Scientist: This site on a glutathione peroxidase from Erythrobacteraceae mixes greasy side chains with acidic ones and exposed backbone. How does an antibody Fv satisfy them all? Here are the sequences.

Target: MTDDTKAEETKPQTPPMQLSVNPKSQHFDVDVLQRGVGIKFKDRVRTDIEEYNIPEGWVRVQAGKTVDRNGNPLTLKLNGPVEAWFEDLGDNPPVAKAG

Starting Fv: VH: QVQLVQSGAEVKKPGSSVKVSCKASGGSIDNYAIGWVRQAPGQGLEWVGSVSLYLGLTNYARKFQGRVTITADKSSNIAYMELTSLRFEDTAVYYCARSNRNLRGFSLNINHDAMGVWGQGTTVTVSS VL: QSALTQPPSASGSPGQSVTISCTGTYNGGVSIRYVSWYQQHAGKVPKLMIFEVSKRPSGVPDRFSGSKSGNTASLTVSGLQAEDEADYYCSSWDYSLKGSVFGGGTKLTVL

The two are predicted to dock like this:
């Protein structure tokens, strides 16, 4: 059996442990982002997260309207439990979480 | 205050190509997605595709893949849609539209923005 | 055709409320979590009325409201006025196609 028959069945069921929307980050992955990523931080679903790290337990959010010298918004790192899932998997998707 | 001004109407023969331009003023297109939507006479709205320069992302509706190319030029602030191998059923008004949200510093939720600013439309007529 | 189903027409008298539905009919690909609604008067360009299910852009009257339940989004126009006579389109992202889709449109008539 060749690997060609497994390509669609090996699609990741959970998002990566770290992910960023910043195109300059090593954790930027547009293919992952296109699948839709739901995020829960400290038990609340959030829609303002720009980056997360599940093992270390933090997210980055925009720091108001403050920008750096290149016009990019500054971010804040907030510590706490993070969970993530793919939105293209319908209801009750597998959840990426620590431990 | 952002305005999208599109190129003028075009009359084309079947089998030819058309390239519609969409110039933005009052804001940079680099920070937004530019979408293309068409409307045939008496018909509804149909999404053609979109481009986001900031994210390096281009998407096309399946029915247009292979015939459409959507691009944008940051320095001129112009987006383009080129449709090739034109058919009579491609006769429509073609709109460009800019996403509602600024993509910089926004959430991991990149796919779900609505089109808040619309161009005036470009009528493309395919006629022999 | 469209993965979002709208009724082709709706009507109401001035002062009444009218609700236009938008139902995902594509097998699990269309998400109405971020549905948007557009108004289009005859001969005019579309105008964004609702985004992210229920949010109104600046300048849109609060008599336009959006909601969802299950796989159906709804646009409600309360206090119906003559100028509300227009075509209304829902739109959402289809994850399987990696693209946006529009509903077929609903012609709203004010009687």
């Amino acid at each position: 059996m060749t690997d060609d028959t497994k390509a669609e069945e090996t699609k990741p069921q959970t998002p990566p442990m770290q992910l960023s929307v910043n195109p300059k980050s090593q954790h930027f992955d547009v293919d992952v982002l296109q699948r839709g990523v739901g995020i829960k931080f400290k038990d609340r679903v959030r829609t303002d997260i720009e980056e997360y790290n599940i093992p270390e337990g933090w997210v980055r959010v925009q720091a108001g309207k403050t920008v750096d010298r290149n016009g990019n918004p500054l971010t804040l790192k907030l510590n706490g439990p993070v969970e993530a899932w793919f939105e293209d998997l319908g209801d009750n998707p597998p959840v990426a979480k620590a431990g | 205050q952002v305005q999208l001004v599109q190129s003028g109407a075009e009359v084309k023969k079947p089998g030819s190509s058309v390239k519609v331009s969409c110039k933005a003023s009052g804001g940079s297109i680099d920070n937004y997605a530019i979408g293309w939507v068409r409307q045939a006479p008496g018909q509804g709205l149909e999404w053609v595709g979109s481009v986001s320069l900031y994210l390096g992302l281009t998407n096309y509706a399946r029915k247009f893949q292979g015939r459409v190319t959507i691009t944008a030029d940051k320095s001129s602030n112009i987006a383009y849609m080129e449709l090739t191998s034109l058919r009579f059923e491609d006769t429509a008004v073609y709109y460009c539209a800019r996403s509602n949200r600024n993509l910089r510093g926004f959430s991991l939720n990149i796919n779900h923005d609505a089109m808040g600013v619309w161009g005036q439309g470009t009528t493309v007529t395919v006629s022999s | 055709q469209s993965a979002l189903t709208q009724p082709p027409s709706a009507s109401g008298s001035p002062g009444q409320s009218v609700t236009i539905s938008c139902t995902g009919t594509y097998n699990g690909g269309v998400s109405i979590r971020y549905v948007s609604w557009y108004q289009q008067h005859a001969g005019k360009v579309p105008k964004l009325m609702i985004f992210e299910v229920s949010k109104r852009p600046s300048g849109v009257p609060d008599r336009f409201s959006g909601s969802k339940s299950g796989n159906t989004a709804s646009l409600t126009v309360s206090g119906l006025q003559a100028e509300d006579e227009a075509d209304y389109y829902c739109s959402s992202w289809d994850y399987s196609l990696k693209g946006s889709v529009f509903g077929g449109g609903t012609k709203l008539t004010v009687l």

Colleague: The structures and binding effects we discuss are all computed, not measured. Numbering is sequential along each chain; binder residues carry VH or VL, and the rest belong to the target.

Scientist: What's the binding verdict on VH F106R, in CDR-H3?

Colleague: Favorable: stronger predicted binding, so it becomes the current lead. The phenylalanine only grazes target V21, I49, E50 and Q62, and the arginine just as lightly brushes V21, D48, E50 and Q62. A positive charge may suit those acidic neighbors, though no salt bridge appears.

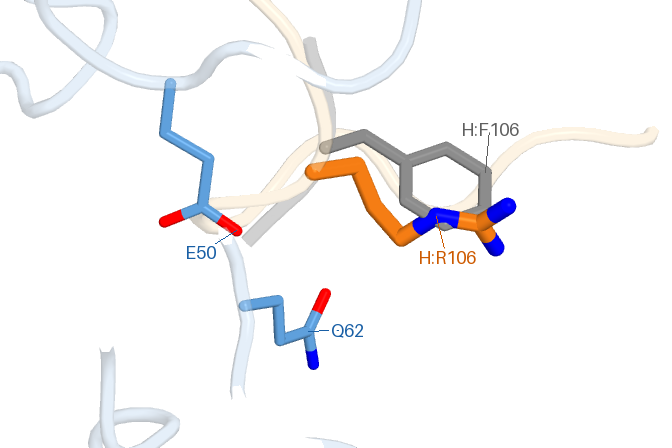
VH F106R near target E50 and Q62, with the old side chain gray, the new one orange and target residues blue. In every panel, a dashed line is a polar contact in that particular model; some don't hold up in repeat predictions, and the text doesn't count them.

Scientist: If you tried VH R104S in the same loop, what would you anticipate?

Colleague: A predicted improvement, and it carries forward. The arginine hydrogen-bonds to target N72 and rests against P73, while serine makes no lasting contact. However, VH R106 now reaches P73, and VL E52 hydrogen-bonds to T47. Removing a long side chain perhaps lets its neighbors settle better.

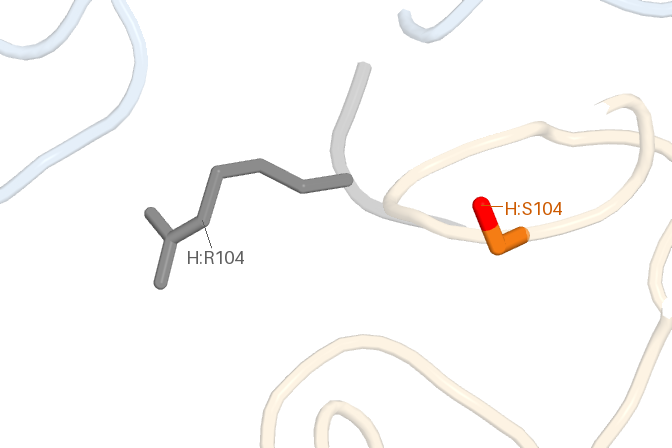
VH R104S, with the old binder overlaid on the new pose and no target residue close enough to draw.

Scientist: Does VH L57F, in CDR-H2, retain less affinity than the current lead?

Colleague: Yes, it is predicted to retain less. Both side chains lie against target V30 and Q34 on a helix. But VH N109 and VH N111 lose their hydrogen bonds to the backbone of V37 and Q34, respectively, and VH I110 leaves Q34. The larger ring may crowd CDR-H3.

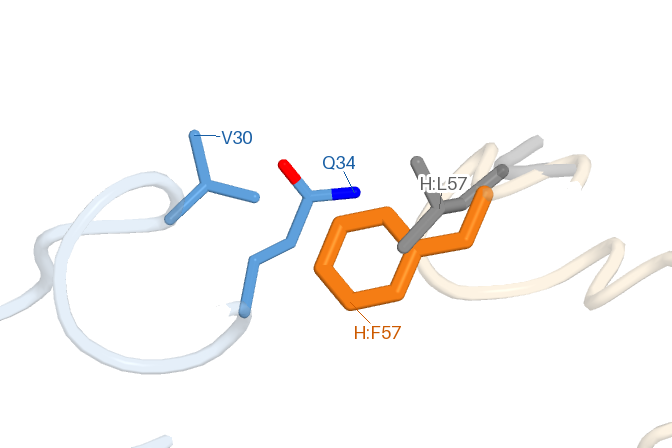
VH L57F beside target V30 and Q34, with the old binder overlaid on the new pose.

Scientist: Which better describes VH R106F, a stronger binder or a weaker one?

Colleague: A weaker one, in the model. Arginine lies against target E50 and P73, whereas the restored phenylalanine settles on V21, and VL E52 loses T47. Arginine is thus preferred with either residue at VH 104, plausibly for its charge.

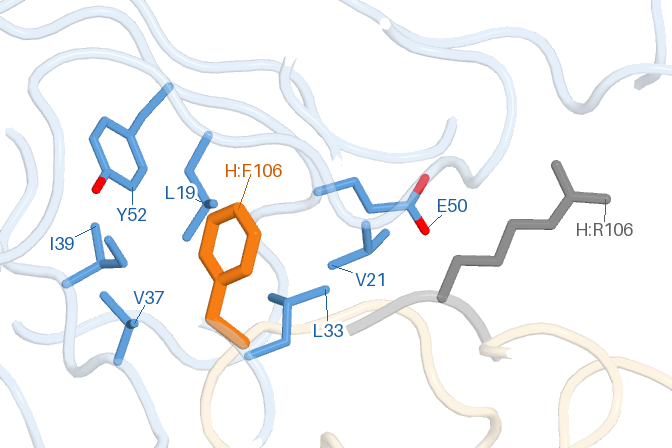
VH R106F among target L19, V21, E50 and Y52, with the old binder overlaid on the new pose.

Scientist: Would VL Y34I, in CDR-L1, lose grip on the target?

Colleague: Yes, its predicted grip loosens. Tyrosine touches target T47 and E87 and hydrogen-bonds to the latter. Isoleucine, shorter and without a hydroxyl, only skims T47. VH R106 also loses E50 and P73, and VH N109 its bond to V37.

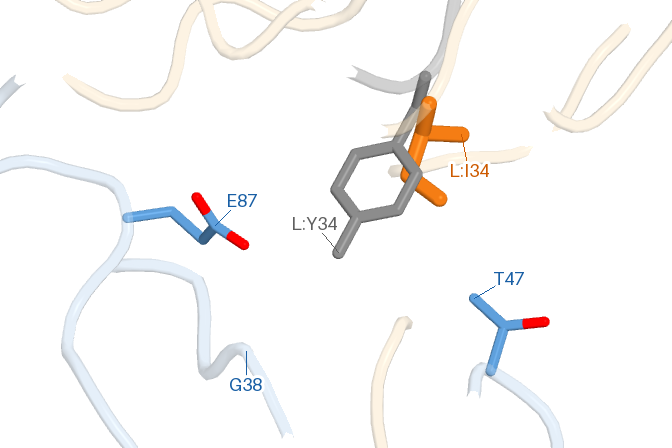
VL Y34I near target G38, T47 and E87.

Scientist: Is VL Y34R an upgrade or a downgrade?

Colleague: A predicted downgrade. Arginine forms a salt bridge with target E87 but gives up the tyrosine's contact with T47. VL E52 loses T47 too, and VH I110 loses Q34. Both replacements suggest that the ring's fit against T47 matters, and that pairing charges doesn't make up for it.

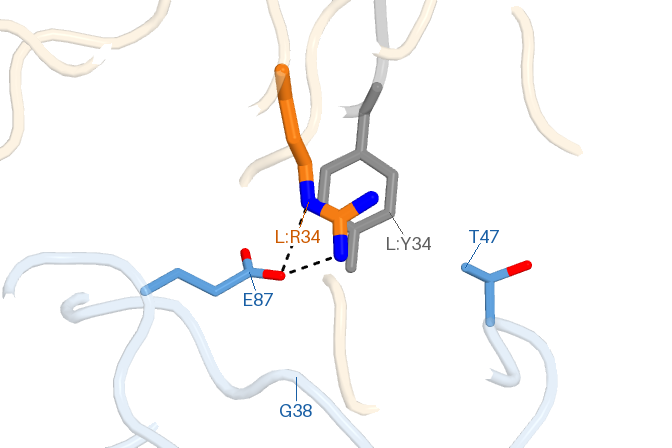
VL Y34R near target G38, T47 and E87.

Scientist: How does VH L108W, in CDR-H3, come out?

Colleague: Very unfavorably: much weaker predicted binding. Leucine fills a pocket lined by target L19, V21, L33, I39, I49 and Y52, while its backbone hydrogen-bonds to that of I49. Tryptophan reaches much the same lining, but the binder moves, and VH S107 and VH N109 lose their bonds to the backbone of T47 and V37, respectively. The indole seems too bulky to fit without displacing the loop.

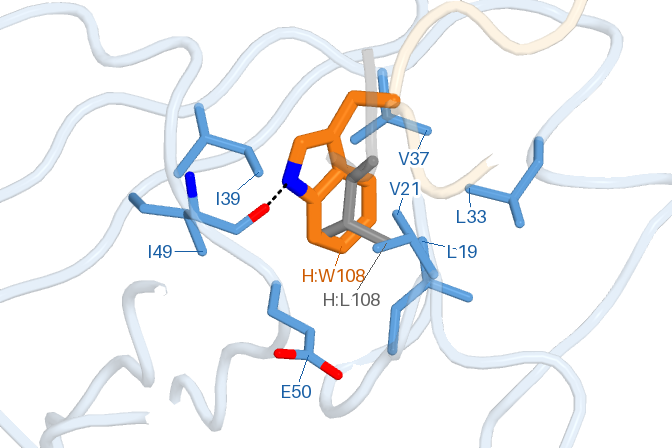
VH L108W among target L19, V21, L33, V37, I39, I49 and E50.

Scientist: What would you expect from VH G105D, also in CDR-H3?

Colleague: A decline in computed binding. Glycine has no persistent target contact. With aspartate, the backbone here and at VH S104 hydrogen-bonds to target Q62, but VH N109 loses V37 and VL Y34 loses E87. The loop may need glycine's flexibility, or an acid may be unwelcome near this acidic patch.

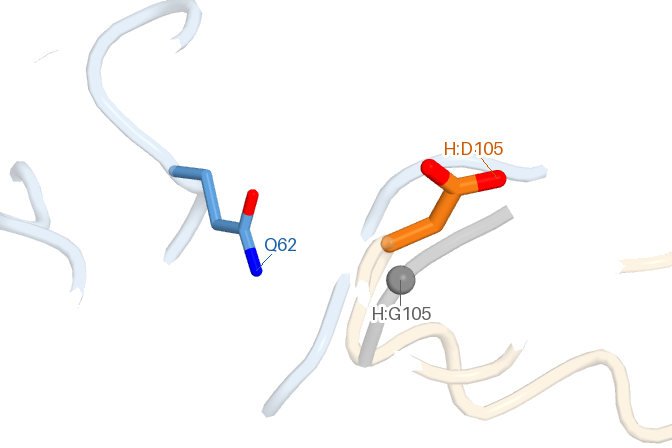
VH G105D beside target Q62.

Scientist: Does VH L57V hold less affinity than the current lead?

Colleague: Yes, far less, by prediction. Leucine spans target V30 and Q34, while the shorter valine reaches only Q34. VH I110 comes away from L33 and Q34, and VL E52 loses its bond to T47, although VH Y54 gains one to the V21 backbone. Taken with phenylalanine, this suggests leucine's size and shape suit the helix.

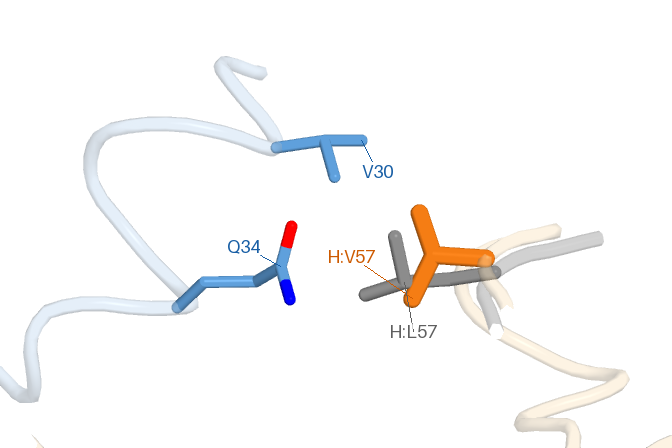
VH L57V beside target V30 and Q34, with the old binder overlaid on the new pose.

Scientist: Is VH R106M a stronger binder or a weaker one?

Colleague: A much weaker one, as modelled. Methionine abandons the arginine's place by target E50 and P73 for the hydrophobic pocket, making the backbone bond to I49 itself. The binder repositions, VH L108 loses L19 and S20, and VH S107 loses T47. A greasy residue here apparently competes with the leucine and pulls the loop out of register.

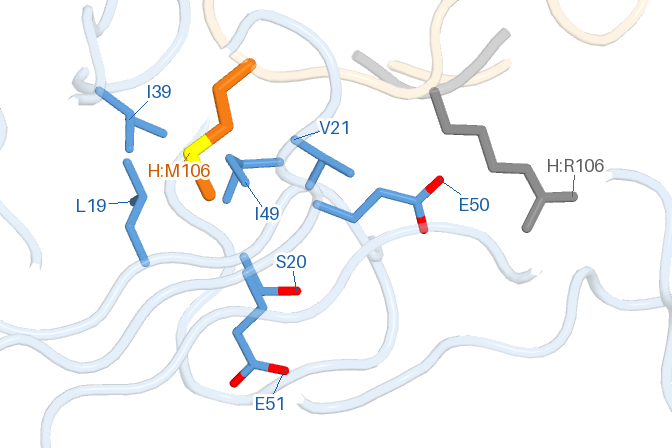
VH R106M among target L19, V21, I39 and I49, with the old binder overlaid on the new pose.

Scientist: If VH N109Y were made, in CDR-H3, would its grip loosen?

Colleague: Yes, the predicted loss is large. Asparagine hydrogen-bonds to the target V37 backbone and touches T47; tyrosine keeps only the T47 contact. VH I110 also loses Q34, and VL R33 its bond to the G90 backbone. The ring probably cannot reproduce the small amide's bonding geometry.

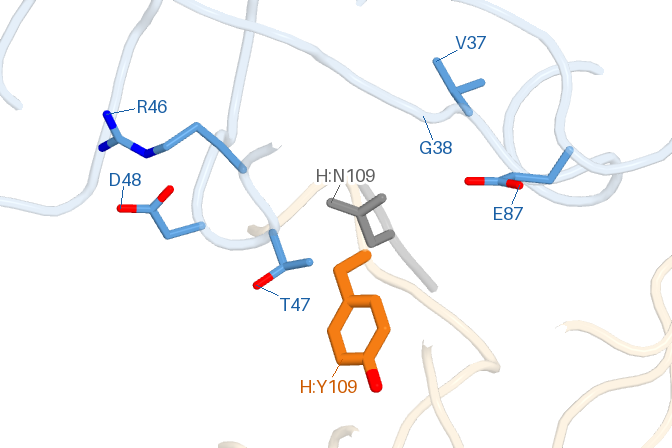
VH N109Y near target V37, G38, R46, T47, D48 and E87.

Scientist: Upgrade or downgrade for VL Y95N, in CDR-L3?

Colleague: A downgrade in predicted binding. Tyrosine lies across target R35, G36, E87 and D88 and hydrogen-bonds to E87. Asparagine retains only R35, and VL R33 loses its bond to G90. The smaller residue likely lacks the reach to cover this stretch.

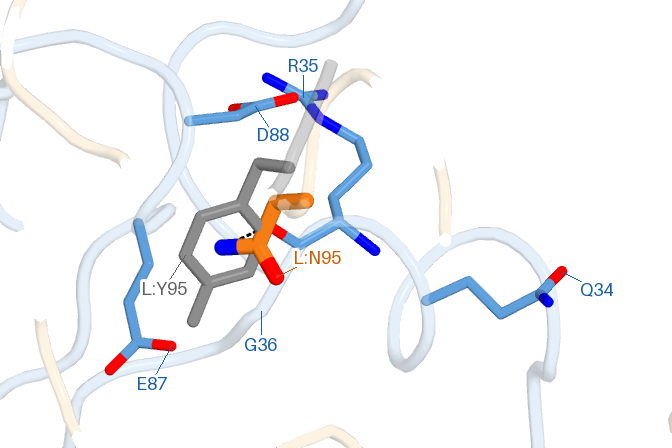
VL Y95N near target Q34, R35, G36, E87 and D88.

Scientist: What's the verdict on VH N100D, in CDR-H3?

Colleague: Favorable: predicted binding strengthens, and this becomes the current lead. Neither residue keeps a contact with the target. VL K55 gains a hydrogen bond to target T47, while VL Y34 lets go of E87, so that interaction seems dispensable. The effect is presumably indirect, and the contacts don't fully explain it.

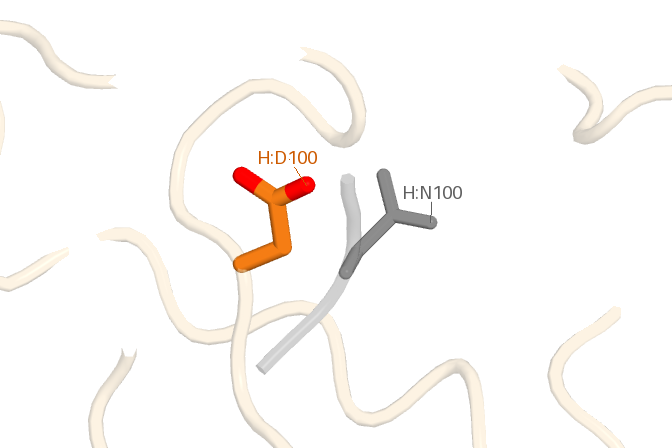
VH N100D, with the old binder overlaid on the new pose and no target residue close enough to draw.

Scientist: What do you anticipate for VL Y26F, in CDR-L1?

Colleague: A predicted decline. Tyrosine just brushes target D91, and phenylalanine makes no regular contact. VL R33 loses its bond to the E87 backbone, VL E52 its bond to T47, and VL Y34 trades T47 for E87. The hydroxyl may help position the loop, but its own faint contact explains little.

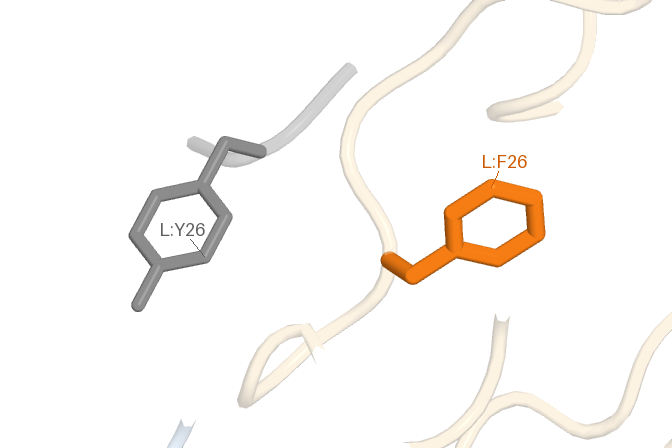
VL Y26F, with the old binder overlaid on the new pose and no target residue close enough to draw.

Scientist: Does VH L108R retain less affinity than the current lead?

Colleague: Yes, much less in the predictions. Arginine leaves the leucine's pocket and only grazes target V21, E50 and G71 to P73. The binder sits differently, without the I49 backbone bond or those from VH N109 to V37 and VH N111 to Q34. Burying a charge among those greasy residues is presumably too costly.

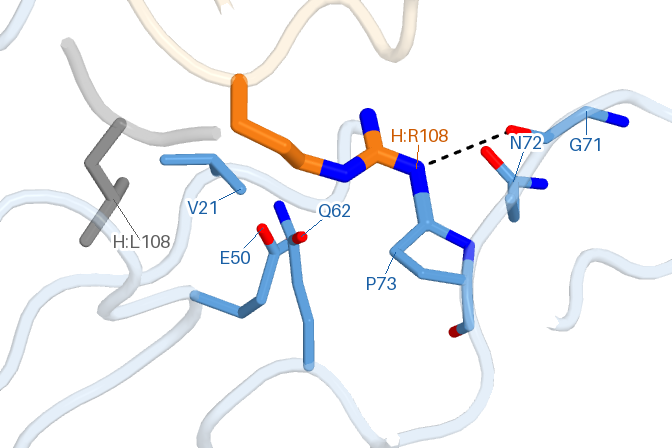
VH L108R near target V21, E50, N72 and P73, with the old binder overlaid on the new pose.

Scientist: And is VH N109D stronger or weaker?

Colleague: Far weaker, as computed. Aspartate still touches target T47 but loses the V37 backbone bond, as tyrosine does. It matches asparagine in size yet cannot donate a side-chain hydrogen bond, which points to the amide's donor role. VH L55 also loses F28 and VL E52 loses T47, despite new contacts elsewhere.

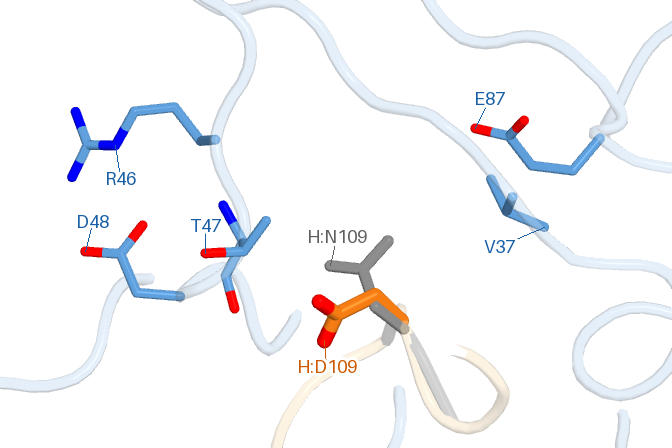
VH N109D near target V37, R46, T47, D48 and E87.

Scientist: Which design comes out best overall?

Colleague: The one carrying VH N100D/R104S/F106R. It is predicted to bind far better than the start, and its interface is modelled with confidence.

Final Fv: VH: QVQLVQSGAEVKKPGSSVKVSCKASGGSIDNYAIGWVRQAPGQGLEWVGSVSLYLGLTNYARKFQGRVTITADKSSNIAYMELTSLRFEDTAVYYCARSDRNLSGRSLNINHDAMGVWGQGTTVTVSS VL: QSALTQPPSASGSPGQSVTISCTGTYNGGVSIRYVSWYQQHAGKVPKLMIFEVSKRPSGVPDRFSGSKSGNTASLTVSGLQAEDEADYYCSSWDYSLKGSVFGGGTKLTVL

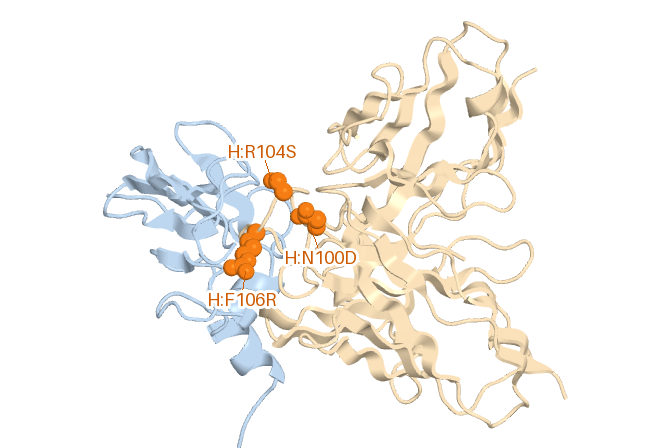
The whole final complex, with the target pale blue, the binder pale orange and side chains that differ from the start as orange spheres.

Scientist: So what does this target want from a binder?

Colleague: The predictions favor leucine at VH 108 to fill the hydrophobic pocket, with a small amide donor at VH 109 for the V37 backbone. VH S107 and VH N111 add backbone bonds on either side. They favor leucine at VH 57 against the helix, arginine at VH 106 beside E50, and tyrosines at VL 34 against T47 and VL 95 across R35, E87 and D88. Away from close contact, they prefer aspartate at VH 100, serine at VH 104, glycine at VH 105 and tyrosine at VL 26.

They argue against extra bulk or charge in the pocket, a greasy competitor at VH 106, resizing VH 57, and gaining a salt bridge or hydrogen bond at the expense of the surrounding fit.